Q: An arginine sits where a loop runs into a helix on the target, an NAD(P)H-dependent oxidoreductase from Actinomycetes. How does a nanobody meet this site? Here are the sequences, each numbered consecutively rather than by an antibody scheme.

Target: MSVPPTPPAPSPENPGVVALSGNPRPGSRTLALAERVADALASEVLPGAPVTTVDLAAFAPEILTPTHPAADAALDTLAAARIAVIATPVYKASYTGLLKAFLDLYRNEGLRGVPAVPLVVSGGPAHALAGEVHLRPLLVELGAIVPSRSLVVTEASLADPGPAIADWLATAGPALAGAVGAGGGR

Starting nanobody: QVQLQESGGGLVQAGGSLRLSCAASGTITKIFDAGWYRQAPGKERELVASIFGDDYAYYADSVKGRFTISRDNAKNTVYLQMNSLKPEDTAVYYCAVSDTVSADDVDEFDYWGQGTQVTVSS

Modelled complex:
Amino acid sequence: MSVPPTPPAPSPENPGVVALSGNPRPGSRTLALAERVADALASEVLPGAPVTTVDLAAFAPEILTPTHPAADAALDTLAAARIAVIATPVYKASYTGLLKAFLDLYRNEGLRGVPAVPLVVSGGPAHALAGEVHLRPLLVELGAIVPSRSLVVTEASLADPGPAIADWLATAGPALAGAVGAGGGR
Amino acid sequence: QVQLQESGGGLVQAGGSLRLSCAASGTITKIFDAGWYRQAPGKERELVASIFGDDYAYYADSVKGRFTISRDNAKNTVYLQMNSLKPEDTAVYYCAVSDTVSADDVDEFDYWGQGTQVTVSS
Repeated sequence: MSVPPTPPAPSPENPGVVALSGNPRPGSRTLALAERVADALASEVLPGAPVTTVDLAAFAPEILTPTHPAADAALDTLAAARIAVIATPVYKASYTGLLKAFLDLYRNEGLRGVPAVPLVVSGGPAHALAGEVHLRPLLVELGAIVPSRSLVVTEASLADPGPAIADWLATAGPALAGAVGAGGGR
Repeated sequence: QVQLQESGGGLVQAGGSLRLSCAASGTITKIFDAGWYRQAPGKERELVASIFGDDYAYYADSVKGRFTISRDNAKNTVYLQMNSLKPEDTAVYYCAVSDTVSADDVDEFDYWGQGTQVTVSS
């Protein structure tokens, strides 16, 4: 009887749960929330899976240039995710232009079959639906499987997002487990 | 009028450890978010570590596993424990904090320290 192995380090072909931030500011709260949600999903839905971080801010200047090797690698990483947590602050009632510019690099159905979690950080209730109105349709257009409602973290919850994440996870966790476990084979 | 004071920098041999402190005072009565940045001569300032909300943290790949950010809310102080130091960690280290939380993160950190030098000799 051997000791269970340590979870493998993330790799481009096996990134596990991917935490992606569309915030143009490096190391943003958006990224930290994405990582926290990804850690919870790796623990509860995909035990043993690594967590891979994609901070779009790290290569933002190249995304709109003719060649974008860091963005291309990140597109591949996201497409290989077992679960993709795609996080954005609400800018102008929607996701960031940076996130859109990045996702526009995919060909048709670039996220085909990827279970995805829309995560939005909203300043207030007027824009709380940005995840459902803007981000989910974009991910579905790319072929992602979005089995749960968007996770919305408002300014009121930012200091202590744990309860909001836990409440969301209570229904989203089983839904994501179903999506991952079935392999979408149904 | 200094509102953030870094300390704990200095000269250390490769493989050694340092603990940086960043004490907030004056109108900064509570730290919600904090970060440590560094800038080596001739290089861009880069984020090293951040700690958010209820104390969860982000680390740059270059320091993950070696550095630990933490805070003590009772002392209104943020720490950076730096272990297994390498010559490439040589830089001026800056503390940055926010005493508010905003969903609009255009200005994520409101206050910046003056910096403390860390020099790692080979």

A: All structures and outcomes here come from computation, not from measured affinities. That arginine is target R29, and it forms a salt bridge with binder D33. The binder's CDR2 lies along the helix, while CDR3 reaches target S122 and E155. Each candidate is built from the incumbent, the best design so far, and compared with it.

Q: The first candidate changes D to E at positions 105 and 107 in CDR3. D105 grazes target N23, R25, S28, T30 and Y91, and D107 grazes R25. Is predicted binding up, down or flat?

A: Flat, so the incumbent stays. E105 gains a salt bridge with target R29 and E107 a backbone hydrogen bond to R25, but binder F32 leaves target A159. The gains and loss may cancel.

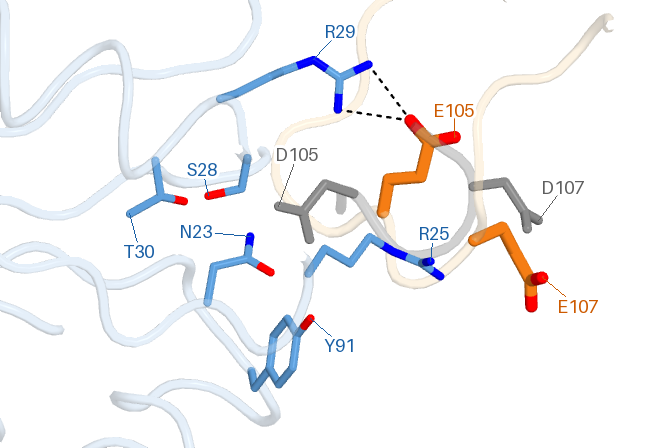
D to E at positions 105 and 107 near target R25, R29 and Y91, with old side chains gray, new ones orange and target residues blue. These views use one predicted model apiece and draw its polar contacts as dashes; the text counts only contacts that most of the models share.

Q: In CDR2, take F to S at position 52 and G to Q at position 53. F52 rests on target S28, R29 and A32, while G53 skims R29, L158 and A159. Is the binder predicted to attach better?

A: No, far less well, and no reliable pose emerges. Serine probably cannot cover the helix as the ring does, though the glutamine may also contribute.

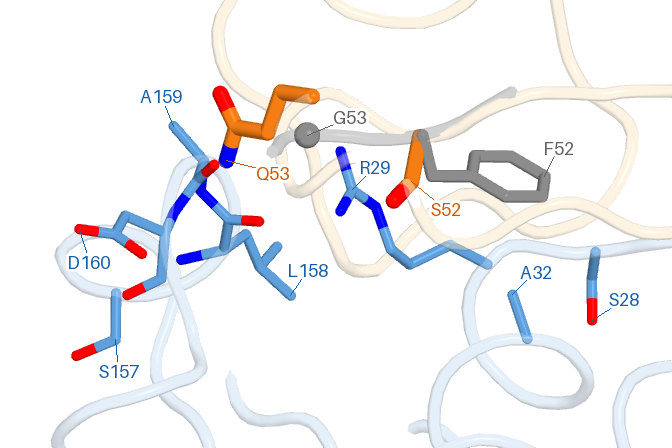
F to S at position 52 and G to Q at position 53, laid onto the incumbent's pose near target R29, A32 and A159.

Q: Consider F to P at position 32 in CDR1 and V to A at position 106 in CDR3. F32 lies against target A159, and V106 has no lasting contact. Would the modelled grip suffer?

A: Yes, it would weaken, and the pose is uncertain. Proline removes the ring and restricts the backbone, which could unsettle CDR1.

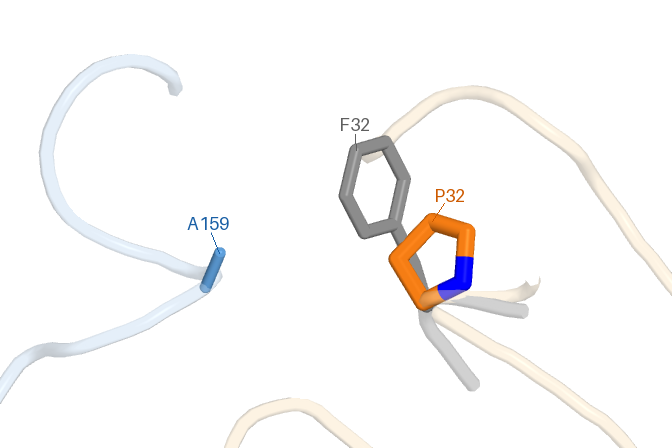
F to P at position 32, beside target A159.

Q: What about S to H at position 50 and D to R at position 54, in CDR2? S50 brushes target G27. D54 has a salt bridge with target R36 and a backbone hydrogen bond with A159, but sits near the like charge of D160. Is this a predicted downgrade?

A: Yes, a large one, with no dependable pose. Arginine might be repelled by target R36, or histidine might crowd G27.

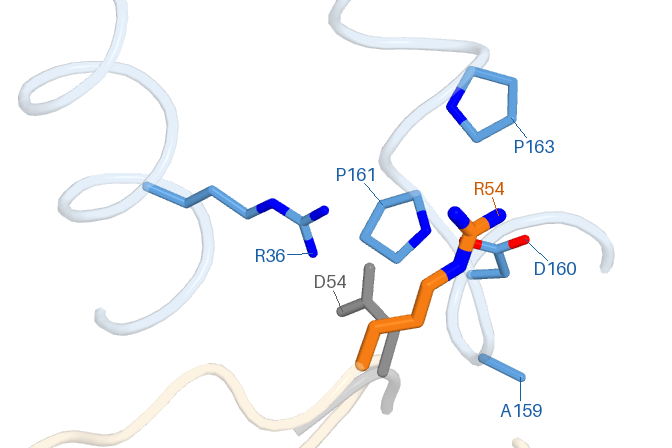
D to R at position 54, laid onto the incumbent's pose near target R36, A159 and D160.

Q: Next are D to N at position 33, the partner of target R29, and G to F at position 53, which skims R29, L158 and A159. Which way does predicted binding move?

A: Sharply down, and the binder cannot be placed reliably. Asparagine lacks the charge for a salt bridge, a plausible cost, although the added ring could matter too.

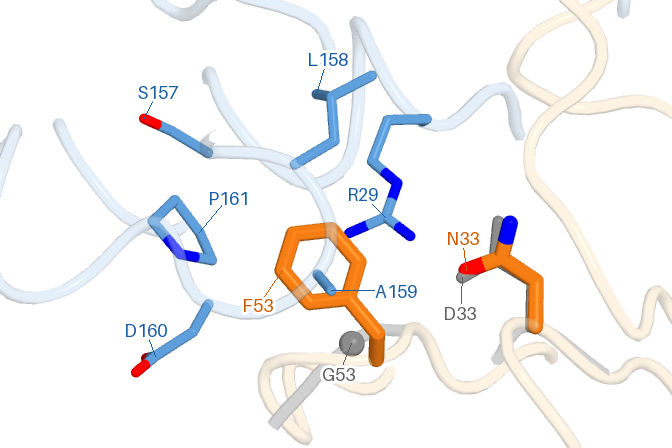
D to N at position 33 and G to F at position 53, laid onto the incumbent's pose near target R29, L158 and A159.

Q: Now G to A at position 53 comes with Y to R at position 56, where the tyrosine covers target A32 and R36. Is attachment expected to improve?

A: No, it is much poorer, without a trustworthy pose. Replacing a ring with a positive charge beside target R36 seems the likelier cause.

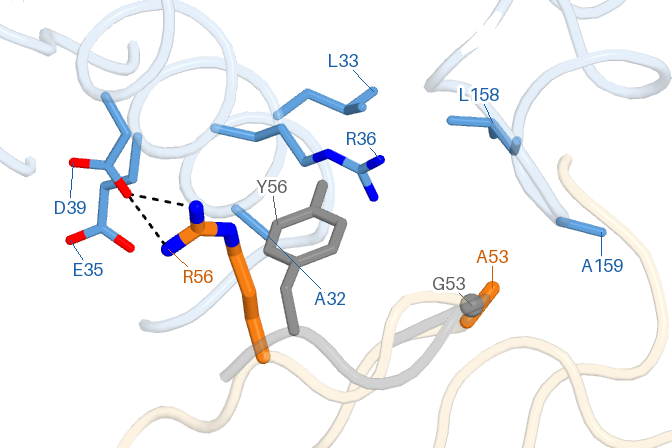
G to A at position 53 and Y to R at position 56, near target A32, R36 and A159.

Q: Take F to K at position 52, against target S28, R29 and A32, and D to N at position 54, the partner of R36. Would these hurt the predicted grip?

A: Yes, badly, and the pose is unresolved. Together they remove a ring and make CDR2 more positive, which probably suits this arginine-bearing helix poorly.

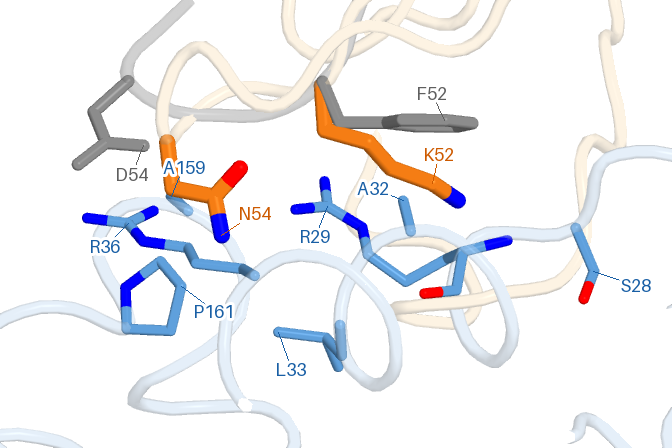
F to K at position 52 and D to N at position 54, laid onto the incumbent's pose near target R29, A32 and R36.

Q: Consider G to L at position 53 and E to W at position 108 in CDR3. The glycine skims target R29, L158 and A159, and the glutamate only grazes R25. Does the prediction call this a downgrade?

A: No, an upgrade, and both mutations enter the incumbent. L53 settles against target L158 and A159, and W108 covers P24, R25 and P26. Binder D33 adds a salt bridge with R25. Binder D54 trades its backbone bond for packing on target A159 and P161, away from D160, while F32 leaves A159. Prolines and an arginine offer good surfaces for a broad ring, so tryptophan plausibly helps, but leucine may share the credit.

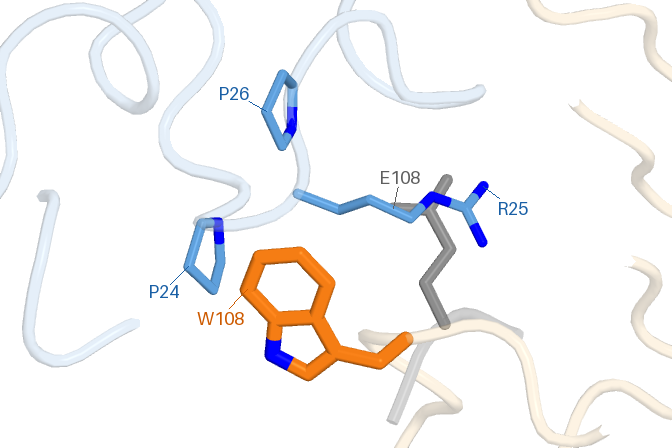
E to W at position 108 beside target P24, R25 and P26, with the old binder laid onto the new pose.

Q: In CDR3, take T to E at position 100 and D to S at position 107. T100 brushes target R29, and D107 now leans on Y91. Is predicted binding up, down or flat?

A: Down. E100 still only brushes target R29, and S107 gives up Y91 and merely grazes R25. That lost packing may explain the drop.

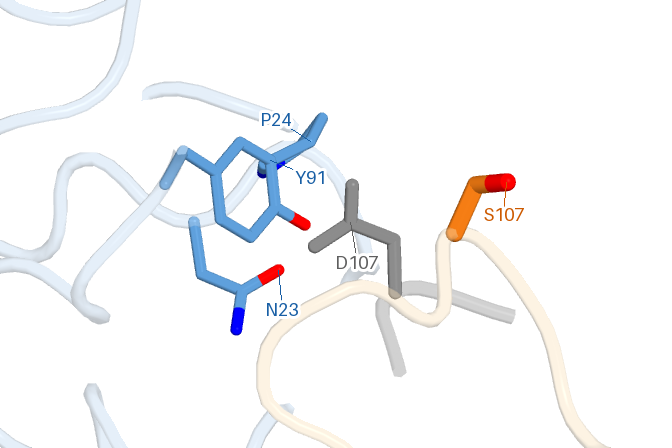
D to S at position 107, near target N23, P24 and Y91.

Q: What of D to Y at position 105, which grazes target Y91, and D to M at position 107, which leans on it? Does the modelled binder attach better?

A: No, far less well. Y105 hardly meets the target, though M107 packs against P24 and Y91. The contacts do not explain the fall, but removing acids near the target's arginines might.

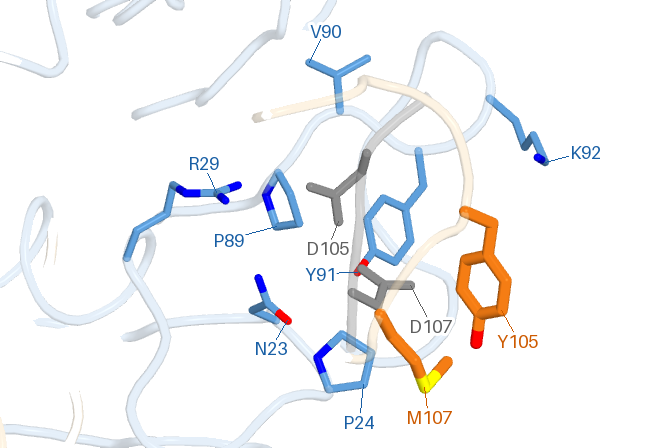
D to Y at position 105 and D to M at position 107, near target P24, R29 and Y91.

Q: Next come D to I at position 54 and A to Y at position 103 in CDR3. D54 engages target R36, A159 and P161, while A103 lightly touches V90, G123 and H127. Would the predicted grip weaken?

A: Yes, greatly, with no convincing pose. Isoleucine removes a negative charge and tyrosine may be too bulky for its spot, so either could be responsible.

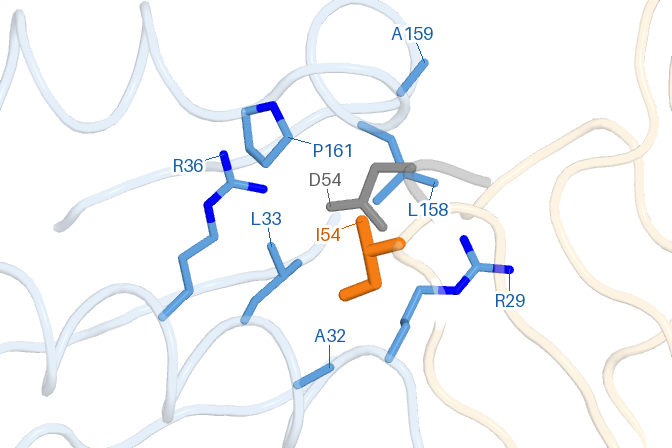
D to I at position 54, near target R36, A159 and P161.

Q: Take D to T at position 54, again the partner of target R36, and Y to E at position 58 in CDR2, where the ring lies on target G27 and L31. Is that a predicted downgrade?

A: Yes, a steep one, and the placement is unreliable. Besides the lost salt bridge, a ring gives way to an acid near target E35, which may repel it.

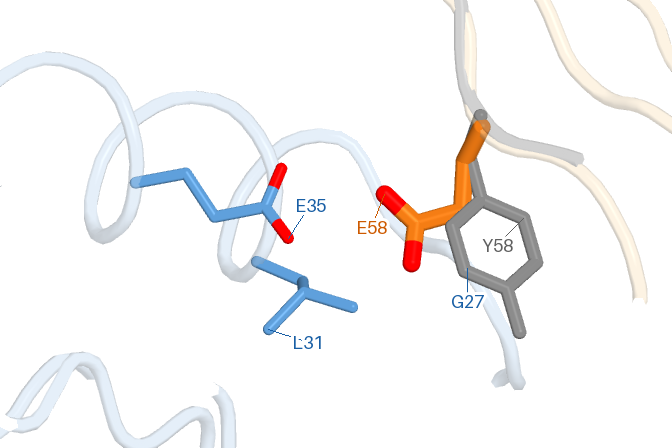
Y to E at position 58, laid onto the incumbent's pose near target G27, L31 and E35.

Q: Now F to W at position 32, currently against target E155, accompanies D to E at position 54, facing R36. Where does predicted binding go?

A: Far down, with no settled pose. Both mutations keep their chemistry but add size, so fit may be the problem. This pair cannot show which is responsible.

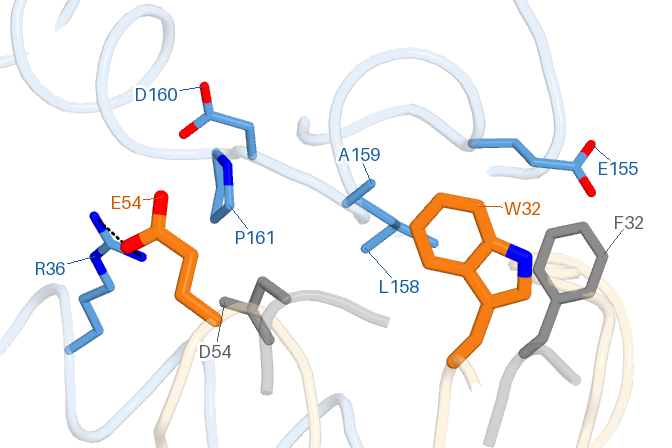
F to W at position 32 and D to E at position 54, near target R36, E155 and A159.

Q: Consider S to L at position 50, now hydrogen bonded to the backbone of target G27, and D to A at position 54, beside R36, A159 and P161. Is attachment predicted to be better?

A: No, much worse, and no pose is credible. Neither new side chain can form the old polar bond, and leucine may crowd the target loop.

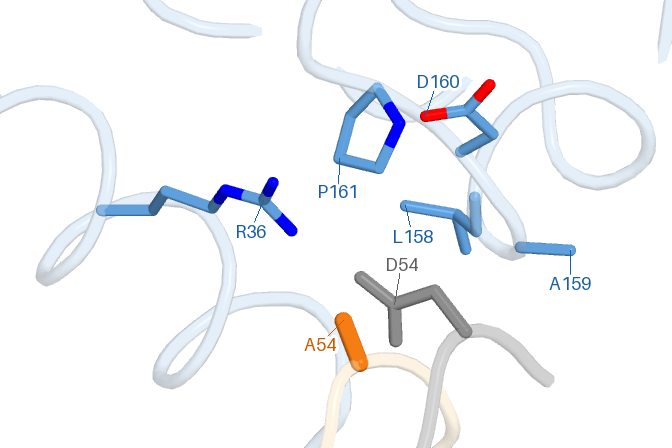
D to A at position 54, near target R36, A159 and P161.

Q: In CDR3, take A to D at position 103 and F to Y at position 109. A103 lightly touches target V90, G123 and H127, and F109 rests on R25. Would the modelled grip suffer?

A: No, it would improve, and this becomes the incumbent. D103 packs against target V90 and H127 and hydrogen bonds to S122, H127 and the backbone of G123, while its own backbone bonds to that of K92. Y109 stays on R25. A short carboxylate among hydrogen bond donors is the likely gain, though it is not tested alone.

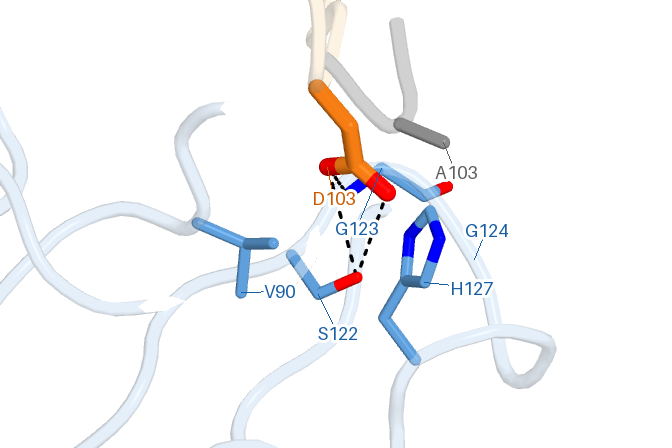
A to D at position 103, among target V90, S122, G123 and H127.

Q: What about Y to D at position 58, resting on target L31, and S to D at position 98 in CDR3, grazing R29? Is a downgrade predicted?

A: Yes. D98 forms salt bridges with target R25 and R29, but D58 sits near the like charge of E35. Binder D33, L47 and V101 also lose packing on target R25, P26 and G123, respectively. These costs apparently outweigh the new bridges.

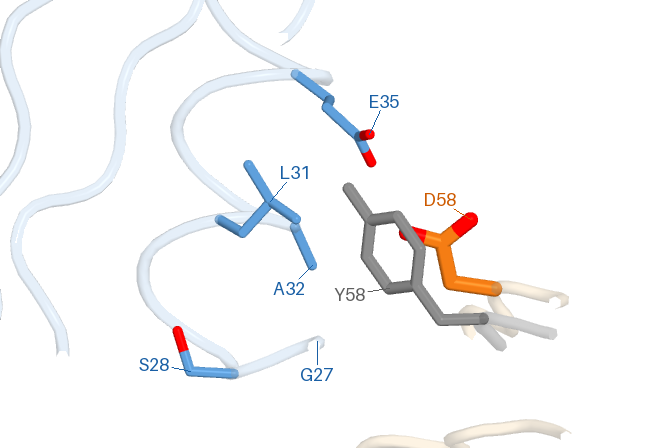
Y to D at position 58, near target G27, L31 and E35.

Q: Take Y to L at position 56 and Y to F at position 58. Y56 covers target A32 and R36 and hydrogen bonds to E35, while Y58 rests on L31. Up, down or flat in the prediction?

A: Far down. L56 still packs on target A32, L33 and R36, and F58 on G27 and L31. With both hydroxyls gone, however, neither can hydrogen bond to E35, suggesting that nonpolar contact is not enough here.

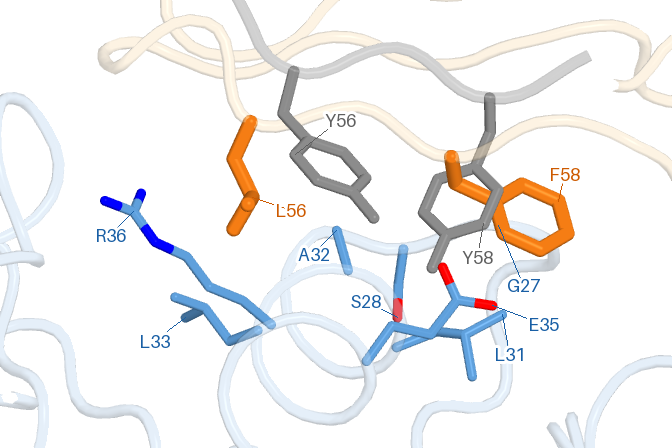
Y to L at position 56 and Y to F at position 58, along target L31, A32, E35 and R36.

Q: Consider L to T at position 53, lying on target L158 and A159, and D to E at position 54, engaging R36, A159 and P161. Is the binder predicted to attach better?

A: Yes, and both mutations are kept, although neither new residue holds a steady contact. Binder F32 regains target A159, and F52 shifts from S28 to L33 and L158. Binder D33 loses packing on R25, and Y56 its bond to E35. The gain may come from letting the phenylalanines reseat. Evidently the salt bridge with target R36 is dispensable here, which cautions against blaming position 54 for earlier losses.

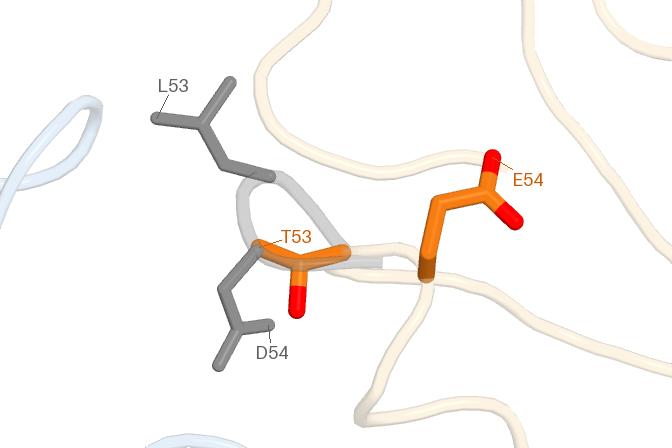
L to T at position 53 and D to E at position 54, with the old binder laid onto the new pose.

Q: Which design is best overall?

A: This incumbent, which carries T53, E54, D103, W108 and Y109. It is predicted to bind far better than the start, with a confidently modelled interface.

Final nanobody: QVQLQESGGGLVQAGGSLRLSCAASGTITKIFDAGWYRQAPGKERELVASIFTEDYAYYADSVKGRFTISRDNAKNTVYLQMNSLKPEDTAVYYCAVSDTVSDDDVDWYDYWGQGTQVTVSS

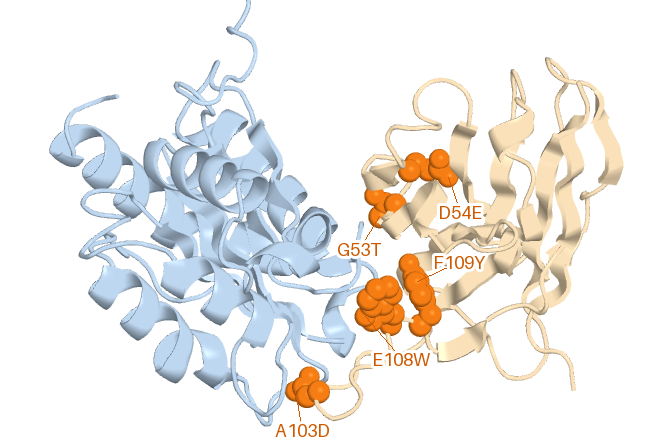
The final complex, with the target pale blue, the binder pale orange and side chains that differ from the start as orange spheres.

Q: What does this target want from a binder?

A: The predictions favor an acid at binder position 33, pairing with target R25 and R29, supported by hydrogen bonds from binder S98 and the backbone of T100. They favor rings at 108 and 109 over the target loop around R25, and a small polar residue at 50 for the backbone of G27.

Along the target helix, they favor phenylalanine at 52 and tyrosines at 56 and 58, which combine packing with hydrogen bonds to target D39 and E35, respectively. Binder F32 covers target E155, L158 and A159. Beside binder V101, a short acid at 103 suits target S122, G123 and H127.

Mutations come in pairs, so individual lessons remain inferences. Still, the predictions discourage removing the CDR2 rings, adding positive charge near the target's arginines, placing an acid at 58 near target E35, or stripping the acid from 107. Extra salt bridges do not guarantee a better prediction, especially when packing is lost elsewhere.